# Designing an antibody Fv against a DUF2914 domain-containing protein

The target is the DUF2914 domain-containing protein from Thermoanaerobaculum. Every structure here is computed, and every effect on binding is at best a reasonable guess from a structure prediction model, not something measured at the bench.

Target sequence: MAKKGLLAVACGVLLATGLWAAEPQATAVVGTGVENRQPQGVGEEFPSQVGALFCFSEVKNYEGTLLHVWFHGEKEVARIELPVKGERFRTWSKKRIPASWTGPWRVEVQTADGKVLAEAKFTVKD

Starting design, VH and VL, each numbered sequentially from its first residue: VH: EVQLVESGGDLVKPGGSLKLSCAASGFTFSSYPMSWVRQTPDKRLEWVATIFPDGSSTYYPDSVKGRFTISRDNAKNTLYLQMSSLKSEDSAMYYCARGDEPDDDVFEYWGQGTLVTVSA VL: DIVMTQSPSSLTVTAGEKVTMSCTSSQSLLDSDTGVNYLTWYQQKPGQPPKVLIYWASNRESGVPDRFTGSGSGTDFTLTISSVQAEDLAVYYCQNSYSKVRTFGGGTKLELK

Folding the sequences together gives this model.
């Protein structure tokens, strides 16, 4: 139901009841690969020699541009735009990891306007 | 899946002009730097041009600077290379290549190429 | 411009042999801020565009067999194939990714006997 308290409701607003009830949701995991649209080697700790990591998301009730924002500590080090469609969508991004960039990392999964839907934290260790 | 499809290669005479196109799909084109890389008949690879995601900056080696212009149309997901004052040394297979992030340190995806022959 | 020099220009070997090829740059490719050597190795099989094989001098791209090893730092880099297979027939190129002017080595062609 649109927010209206009015008399001039003759304009064609109304209601697709199912659409109004659905909230965007996402998941996030980090792993060493993706096969057949499924994450591989999922974990929260990775060796410094891993080379690259993948953030895998399943997204529901959101269509448009999804962001994977990768952080090393507090510093944003990548912002990857991913197209998503439909009621349920699987997607991923890849980040090449310098061996010297050890310590805490996270990936935020955001809508295009910056709303954080999910987060995956991990650590890169020597 | 990422696809890059080049077109517009042809036989041209020295001093001539040619415009190459590269149609991109399977990714958010406007978020990636794009490049042209050529391979001469002796199989040597030469980077030719790079354009930043929003088209704000372009870079060229001295061998083509002033003769070639890279451009992009992000609404059409298309990369272009306008070549002028063509020389026999410009004969090559021209590849469209995608960088991996705004800093573009790896040519992660390549098209199949389009052939340019400059000959009298 | 950073000049990239590869040697040898070609190799003919028997399947199963170990091969080593070198790439040198006229300037260091090591970025002290990131600790990364910005050198990329590409593999180009006949009739195909180049494909990333090794990035940052020593990191295998996803799907690249572990028989491929990149090593070296600064100005001297090596690609090693521990046991050559038939599908490894290709030209191998190194590429400077350190400067905005990207430059490639002349390539090393690998052939089987």
């Amino acid at each position: 139901m649109a927010k209206k308290g009015l008399l001039a409701v003759a304009c064609g607003v109304l209601l697709a009841t199912g659409l109004w009830a659905a909230e965007p949701q996402a998941t996030a995991v980090v792993g060493t690969g993706v096969e057949n649209r499924q994450p591989q080697g999922v974990g929260e700790e990775f060796p410094s020699q891993v080379g690259a990591l993948f953030c895998f998301s399943e997204v529901k009730n959101y269509e448009g541009t999804l962001l994977h924002v990768w952080f090393h500590g507090e510093k944003e080090v990548a912002r990857i735009e991913l197209p998503v469609k439909g009621e349920r969508f699987r997607t991923w991004s890849k980040k090449r990891i310098p061996a010297s960039w050890t310590g805490p990392w996270r990936v935020e999964v955001q809508t295009a306007d910056g709303k954080v839907l999910a987060e995956a934290k991990f650590t890169v260790k020597d | 899946e990422v696809q890059l499809v080049e077109s517009g290669g042809d036989l041209v005479k020295p001093g001539g002009s040619l415009k190459l196109s590269c149609a991109a799909s399977g990714f958010t084109f406007s978020s990636y730097p794009m490049s042209w890389v050529r391979q001469t008949p002796d199989k040597r690879l030469e980077w030719v041009a790079t354009i930043f995601p929003d088209g704000s900056s372009t870079y060229y080696p001295d061998s083509v600077k002033g003769r070639f212009t890279i451009s992009r149309d992000n609404a059409k997901n298309t990369l272009y290379l306008q070549m002028s004052s063509l020389k026999s040394e410009d004969s090559a297979m021209y590849y469209c290549a995608r960088g991996d992030e705004p800093d573009d340190d790896v040519f992660e995806y390549w098209g199949q190429g389009t052939l340019v022959t400059v000959s009298a | 411009d950073i000049v990239m020099t590869q040697s040898p220009s070609s190799l003919t070997v028997t399947a199963g042999e170990k091969v080593t090829m070198s790439c040198t740059s006229s300037q260091s490719l090591l970025d002290s801020d990131t600790g990364v050597n910005y050198l990329t190795w590409y593999q180009q099989k006949p009739g195909q565009p180049p494909k990333v094989l090794i990035y940052w001098a020593s990191n295998r791209e996803s799907g690249v067999p572990d028989r491929f090893t990149g090593s070296g730092s600064g100005t001297d880099f090596t690609l090693t194939i521990s046991s050559v297979q038939a599908e490894d027939l290709a030209v191998y190129y190194c590429q400077n990714s350190y400067s905005k002017v990207r430059t490639f080595g002349g390539g090393t062609k690998l052939e089987l006997k």

## Round 1: VH S31D + VL Y55P

This round pairs S31D in CDR-H1 of VH with Y55P in the VL framework. The double variant ranks far worse than the starting design, which remains the parent sequence. In the parent, VH Ser31 hydrogen-bonds to target Glu81, while the side chain of VL Tyr55 hydrogen-bonds to the backbone of target Gly51 and packs against Gly51 and Arg96. The model settles on no reliable pose for the variant, so its new contacts can't be read. A likely problem at position 31 is that Asp puts a negative charge beside the negative Glu81. Pro55, for its part, has neither the ring nor the hydroxyl of Tyr. The round can't say which substitution does more harm.

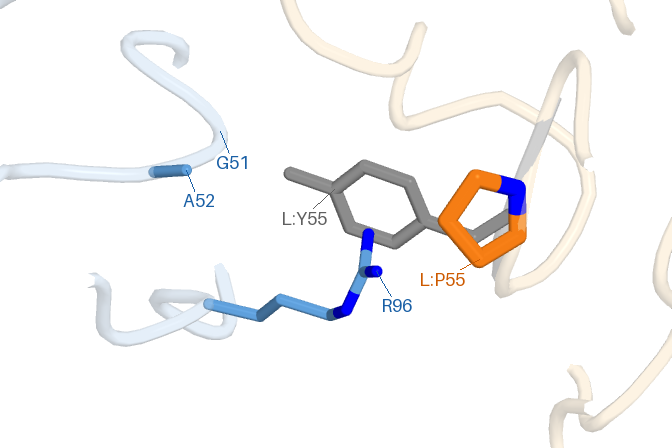
VL Y55P near target Gly51, Ala52 and Arg96, with the old side chain gray, the new one orange, the target's residues blue, and the variant laid onto the earlier design's pose. Each close-up shows one of several predicted models, with close polar atoms joined by dashes; the text counts only contacts that most of the models share.

## Round 2: VL Y55R

Y55R changes the same VL framework position on its own. It ranks far worse, and the parent sequence stands. Tyr55 offers target Arg96 an aromatic surface and gives the backbone of Gly51 a hydrogen bond. Arg is long and polar but has no aromatic ring, and it is positively charged. Again no dependable pose comes out, so what Arg55 would touch is unknown. The simplest inference is charge: a second positive group next to Arg96 should be unwelcome.

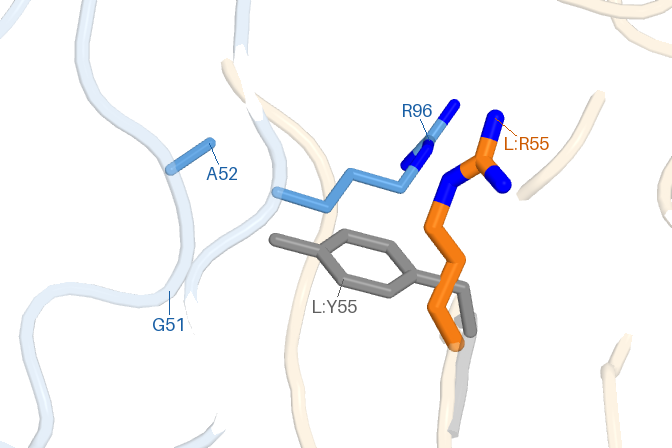
VL Y55R near target Gly51, Ala52 and Arg96, with the variant laid onto the earlier design's pose.

## Round 3: VL W56F

W56F, in CDR-L2, trades one aromatic residue for a smaller one. Predicted binding is weaker, and the substitution is not kept. In the parent, VL Trp56 lies against target Arg96, Ile97 and Pro98, a patch that combines a charged side chain with two greasy ones. Phe keeps an aromatic ring but has less surface to spread over all three, which probably accounts for the loss. The variant's pose is too uncertain to show which contacts survive.

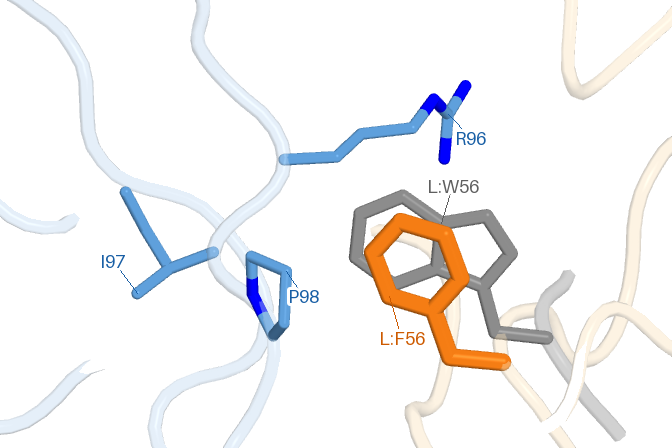
VL W56F near target Arg96, Ile97 and Pro98.

## Round 4: VL V101I

V101I adds one carbon to a side chain in CDR-L3. The variant ranks better and becomes the parent sequence, so VL Ile101 is carried forward. Neither Val nor Ile has a steady contact with the target here. The differences lie elsewhere: VH Asp100 now packs on target Lys94, and VH Glu101 packs on and forms a salt bridge with Arg96, while the salt bridges from VH Glu108 and VL Glu61 to Arg96 drop out. That is an exchange of acidic partners rather than a clear gain, so the contacts don't explain the improvement.

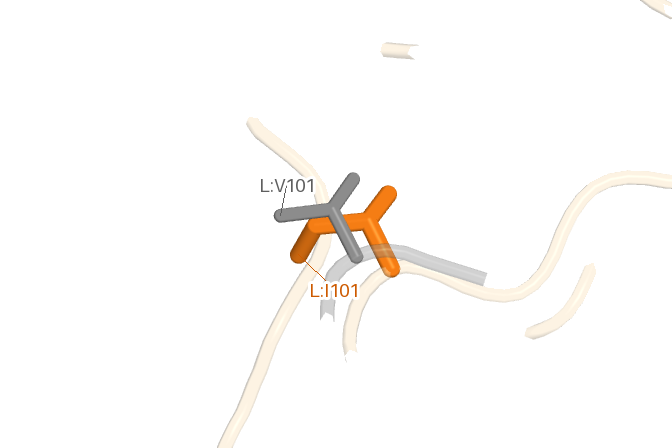
VL V101I, with no target residue close enough to be drawn.

## Round 5: VL W56L

W56L returns to the CDR-L2 tryptophan, this time removing the aromatic ring altogether. It ranks far worse than the parent sequence and is dropped. Trp56 covers target Arg96, Ile97 and Pro98. Leu is greasy enough for Ile97 and Pro98, but it is smaller and has no flat ring to set against the charged Arg96. That missing aromatic surface is the likely cost, though the model gives no trustworthy pose to confirm it.

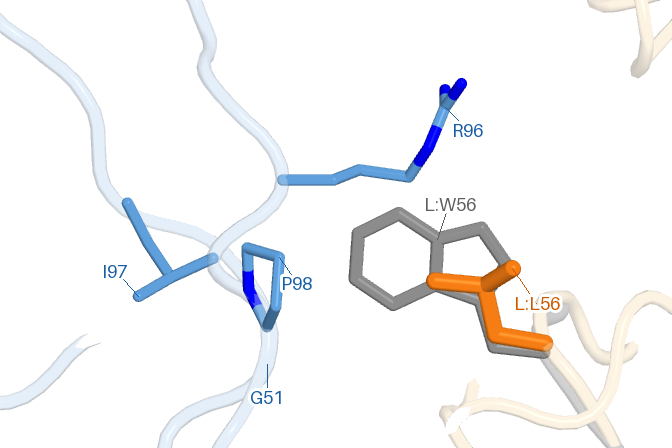
VL W56L near target Gly51, Arg96, Ile97 and Pro98, with the variant laid onto the earlier design's pose.

## Round 6: VL Y55V

Y55V puts a small, uncharged aliphatic residue at the VL framework position. Predicted binding is far weaker, and Tyr55 stays. Val can't replace the side-chain hydrogen bond to the backbone of target Gly51, and it has little surface to offer Arg96. No confident arrangement emerges for the variant. Because Val carries no charge, repulsion can't be the reason here; loss of the ring and its hydroxyl is the more plausible one.

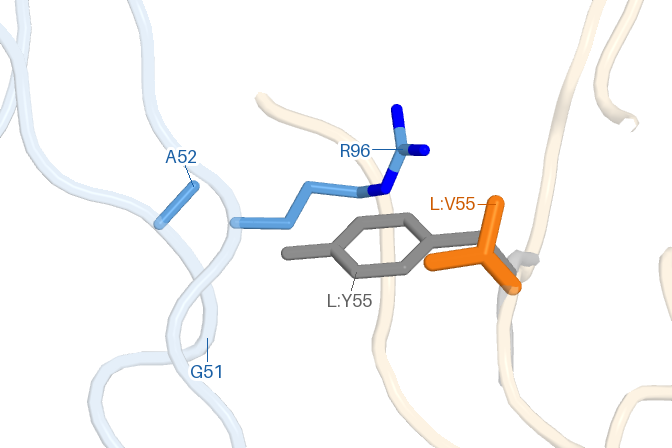
VL Y55V near target Gly51, Ala52 and Arg96, with the variant laid onto the earlier design's pose.

## Round 7: VL V36G

V36G strips the side chain from a CDR-L1 residue. The result ranks far worse, leaving the parent sequence unchanged. VL Val36 packs on target Pro98, a small greasy contact in a loop. Gly has no side chain with which to make it, and it also tends to make a loop more flexible. Losing the hydrophobic contact is the probable cause, although the variant's own pose is too unsure to inspect.

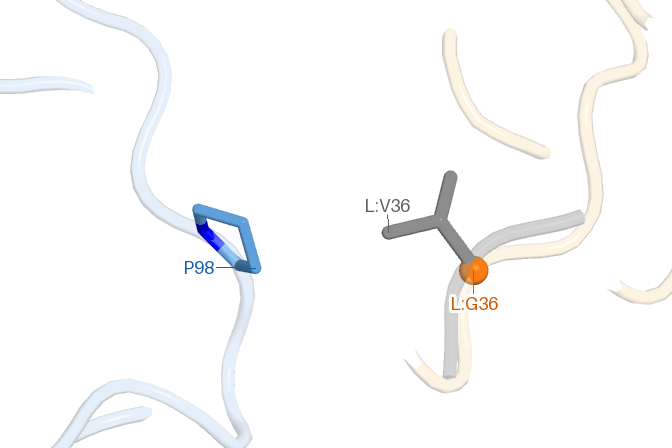
VL V36G near target Pro98, with the variant laid onto the earlier design's pose.

## Round 8: VH V106Y

V106Y places a large aromatic residue in CDR-H3. It ranks worse, and Val106 is retained. Both the old and the new side chain pack on target Arg96, so the local contact persists. What disappears is at CDR-H1: VH Thr28 no longer hydrogen-bonds to the backbone of target Glu81 or packs on it, and VH Ser31 loses its packing on Glu81 too. The bulk of Tyr may shift the VH domain away from that edge, but this is only an inference.

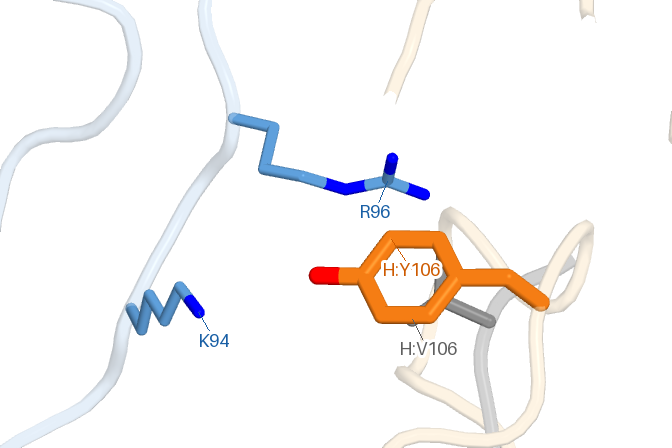
VH V106Y near target Lys94 and Arg96.

## Round 9: VH T28I

T28I swaps a small polar residue in CDR-H1 for a greasy one. The variant ranks better, and Ile28 joins VL Ile101 in the parent sequence. Thr28 packs on target Glu81 and hydrogen-bonds to its backbone. Ile28 gives up that bond but packs on Glu81, Leu82 and Pro83. The likely benefit is hydrophobic contact with Leu82 and Pro83.

Other contacts move as well. VH Glu108 and VL Glu61 gain salt bridges to Arg96, and VL Thr34 packs on Trp101, while VH Glu101 loses its contacts with Arg96 and VH Asp100 its packing on Lys94.

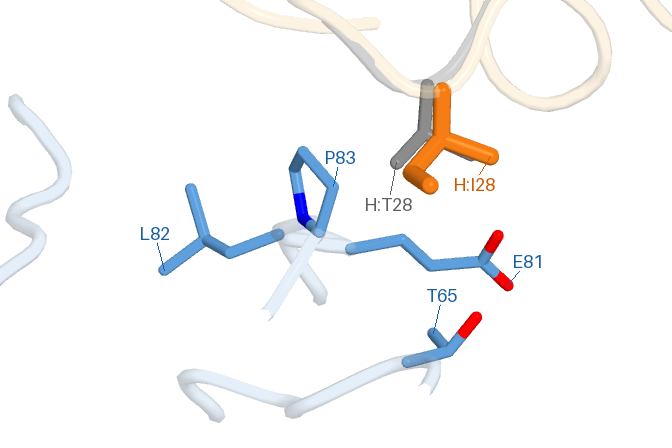
VH T28I near target Thr65, Glu81, Leu82 and Pro83.

## Round 10: VL D33E

D33E lengthens an acidic side chain in CDR-L1 by one carbon. It ranks about the same as the parent sequence and is not adopted. Neither Asp33 nor Glu33 holds a steady contact with the target, and the charge is unchanged, so a flat result is unsurprising.

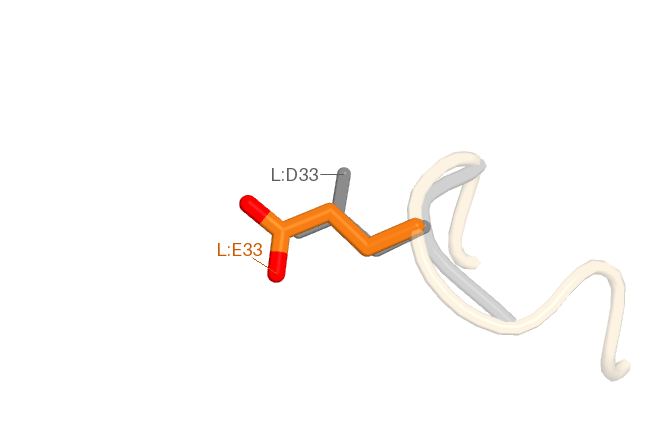
VL D33E, with no target residue close enough to be drawn.

## Round 11: VH D103E

D103E makes the same kind of change in CDR-H3. Predicted binding is essentially unchanged, and Asp103 stays. Asp103 has no steady target contact, and the longer Glu only grazes target Val77. An acid has little to gain from a greasy valine, which probably explains why the extra reach brings nothing.

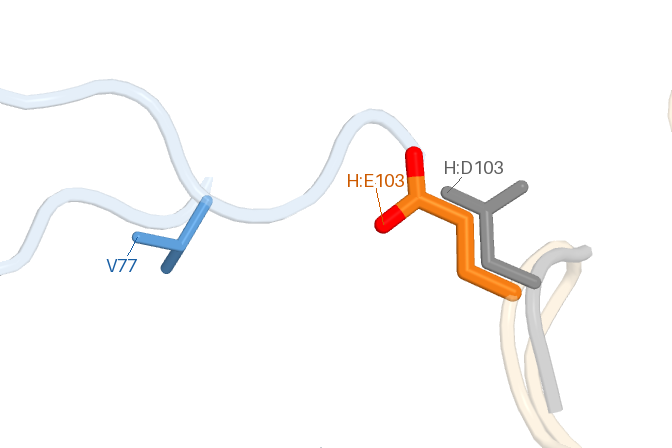
VH D103E near target Val77.

## Round 12: VH I28T + VH V106I

This round combines I28T in CDR-H1, which restores the original Thr, with V106I in CDR-H3. The pair ranks worse than the parent sequence, and neither substitution is kept. Thr28 packs only on target Glu81, without Ile28's contacts to Leu82 and Pro83. Ile106 packs on Arg96, which Val106 only grazes in the parent, and VH Ser31 picks up a hydrogen bond to Glu81. The lost greasy contact at position 28 is the likelier culprit, given what T28I does alone, but V106I is never tested by itself and its share stays open.

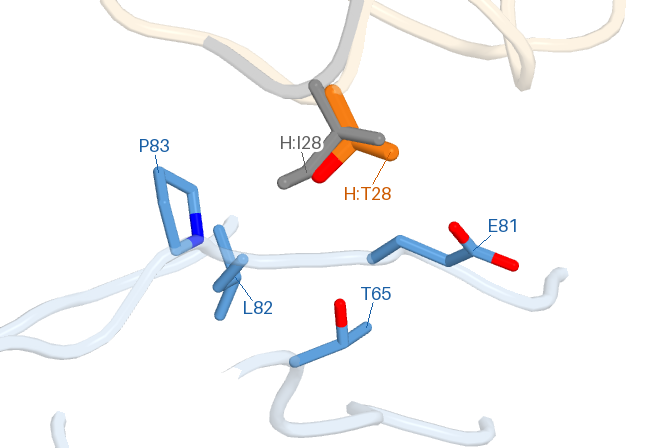
VH I28T near target Thr65, Glu81, Leu82 and Pro83.

## Round 13: VH P102W

P102W replaces a compact CDR-H3 residue with the largest side chain available. It ranks far worse, and Pro102 remains. Pro102 packs on target Ile80. Trp102 packs instead on Val77, Ala78 and Arg79 and hydrogen-bonds to the backbone of Arg79, while VH Asp103 gains a salt bridge to Lys95. Against that, VH Asp100 loses its salt bridge to Lys94 and VH Glu101 its packing on Lys95.

A count of contacts would not foretell so large a drop. Perhaps the bulky Trp forces the loop into a less favorable place, but the contacts alone don't settle it.

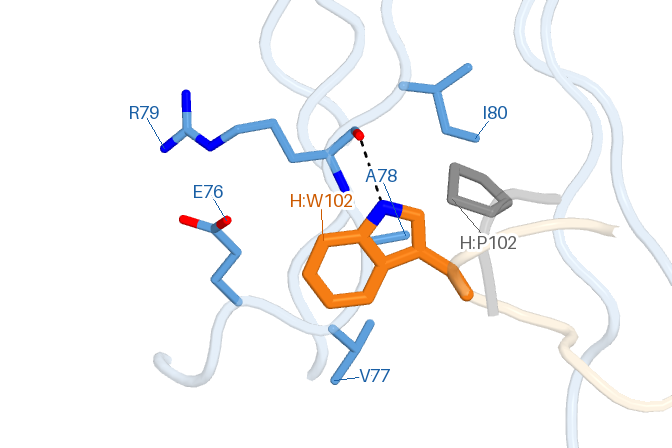
VH P102W near target Glu76, Val77, Ala78, Arg79 and Ile80, with the old binder laid onto the new pose.

## Round 14: VH D100S + VL N59T

Here D100S in CDR-H3 goes in with N59T in CDR-L2. The double variant ranks level with the parent sequence, which is left as it is. Asp100 forms salt bridges with target Lys94 and Arg96; Ser100 keeps only a hydrogen bond to Arg96. At VL position 59, Asn and Thr alike just graze Gly51. Other acidic residues near the basic patch may cover for the missing charge, though a small effect of one substitution could also be hiding an opposite effect of the other.

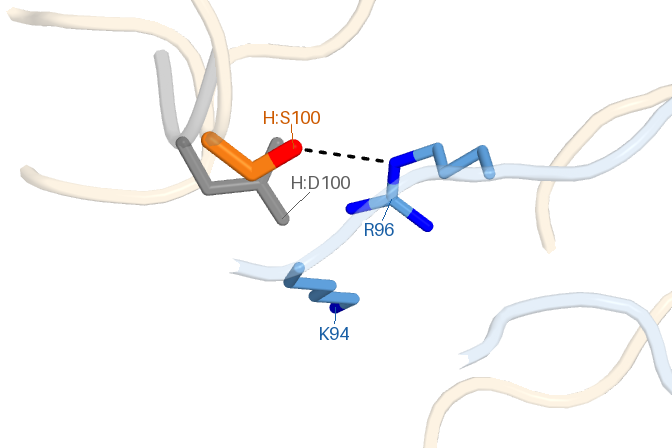
VH D100S near target Lys94 and Arg96.

## Round 15: VL G35K

G35K adds a long, positively charged side chain to CDR-L1. The change is neutral in rank, and Gly35 stays. Gly35 has no steady contact with the target, whereas Lys35 packs on target Ser100. Ser is small and uncharged, so it gives the lysine's charge no partner, which may be why the added contact buys nothing.

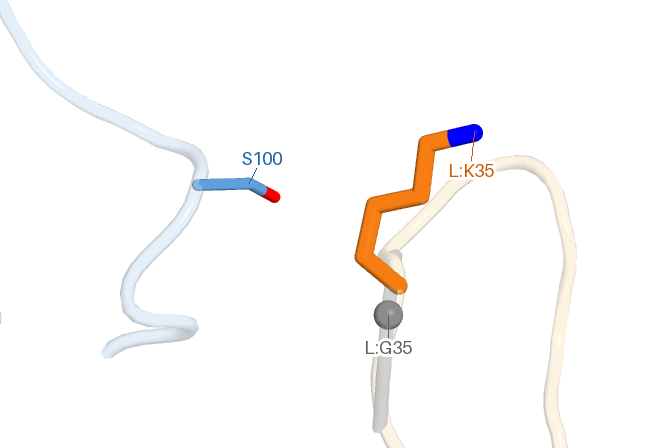
VL G35K near target Ser100.

## Round 16: VL V36W

V36W takes the CDR-L1 valine to the opposite extreme from glycine. It ranks far worse, and Val36 is kept. Trp36 still packs on target Pro98, adds Gln49 and Gly51, and hydrogen-bonds to the backbone of Ile97. Yet VL Thr34 loses both its backbone hydrogen bond to Ser100 and its packing on Trp101, and VH Glu108 loses its salt bridge to Arg96. Trp is probably too large for this spot, winning contacts for itself at its neighbors' expense.

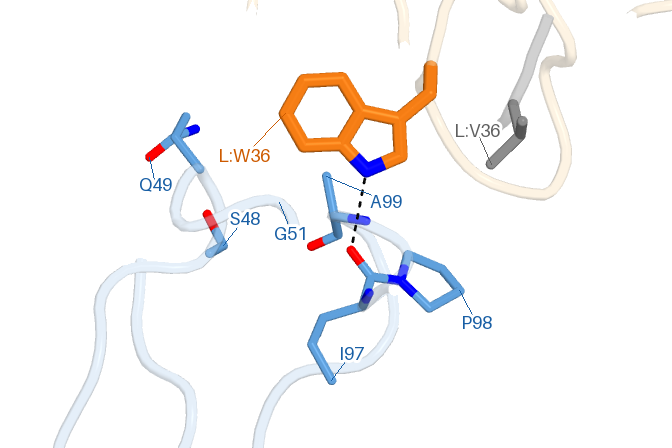
VL V36W near target Ser48, Gln49, Gly51, Ile97, Pro98 and Ala99.

## Round 17: VH P33A + VL Y55W

P33A in CDR-H1 is paired with Y55W in the VL framework. The combination ranks better and becomes the parent sequence, carrying both substitutions. Neither Pro33 nor Ala33 has a steady target contact. Trp55 gives up Tyr's hydrogen bond to the backbone of target Gly51 but packs on Gly51, Ala52 and Arg96. VL Glu61 loses its salt bridge to Arg96. The broader aromatic surface of Trp may be what helps, but the two substitutions are never separated, so P33A could contribute as well.

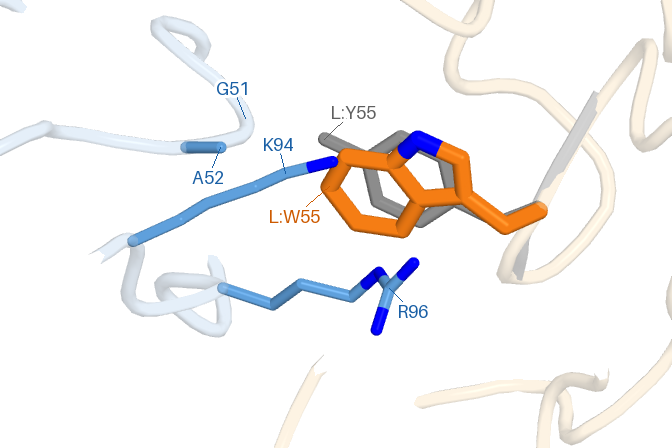
VL Y55W near target Gly51, Ala52, Lys94 and Arg96.

## The final design

The last parent sequence is the best of the series and ranks far better than the starting design. It carries T28I and P33A in VH, and Y55W and V101I in VL. Its interface is modelled with only moderate confidence.

Final design, VH and VL: VH: EVQLVESGGDLVKPGGSLKLSCAASGFIFSSYAMSWVRQTPDKRLEWVATIFPDGSSTYYPDSVKGRFTISRDNAKNTLYLQMSSLKSEDSAMYYCARGDEPDDDVFEYWGQGTLVTVSA VL: DIVMTQSPSSLTVTAGEKVTMSCTSSQSLLDSDTGVNYLTWYQQKPGQPPKVLIWWASNRESGVPDRFTGSGSGTDFTLTISSVQAEDLAVYYCQNSYSKIRTFGGGTKLELK

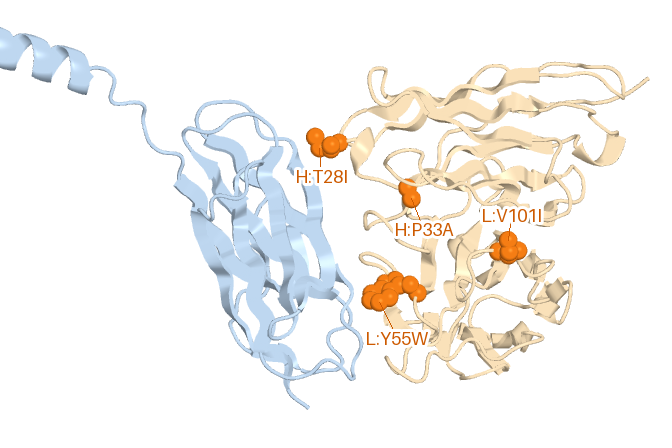
The whole final complex, target pale blue and binder pale orange, with the side chains that differ from the start shown as orange spheres.

## What this target wants from a binder

The predictions favor broad aromatic side chains at VL positions 55 and 56, where the target presents Arg96 beside Gly51, Ala52, Ile97 and Pro98. At 55, Arg and Val each rank far worse alone, and Pro does so alongside S31D; Trp appears only in a winning pair. At 56, Trp outranks Phe, and Leu falls further still.

VL position 36 favors a mid-sized greasy residue against Pro98, since both Gly and Trp fail badly. VH position 28 favors a greasy residue that reaches Leu82 and Pro83: Ile beats Thr directly, and the paired reversal agrees.

The target's basic stretch, Lys94, Lys95 and Arg96, faces VH Asp100, Glu101, Asp104 and Glu108 and VL Glu61 in the final model. Acidic side chains suit it, but the only one of these tested, Asp100, appears replaceable by Ser, at least alongside N59T. No single salt bridge is shown to be essential.

The main things to avoid are a positive charge at VL 55 and oversized residues at VH 102 and VL 36, even when they add contacts. Tyr at VH 106 is also disfavored, while Ile there is unresolved. An acid at VH 31, facing Glu81, looks risky on charge grounds but is tested only in a pair. Finally, V101I ranks better without touching the target, so residues behind the interface deserve attention too, even when the model can't say why.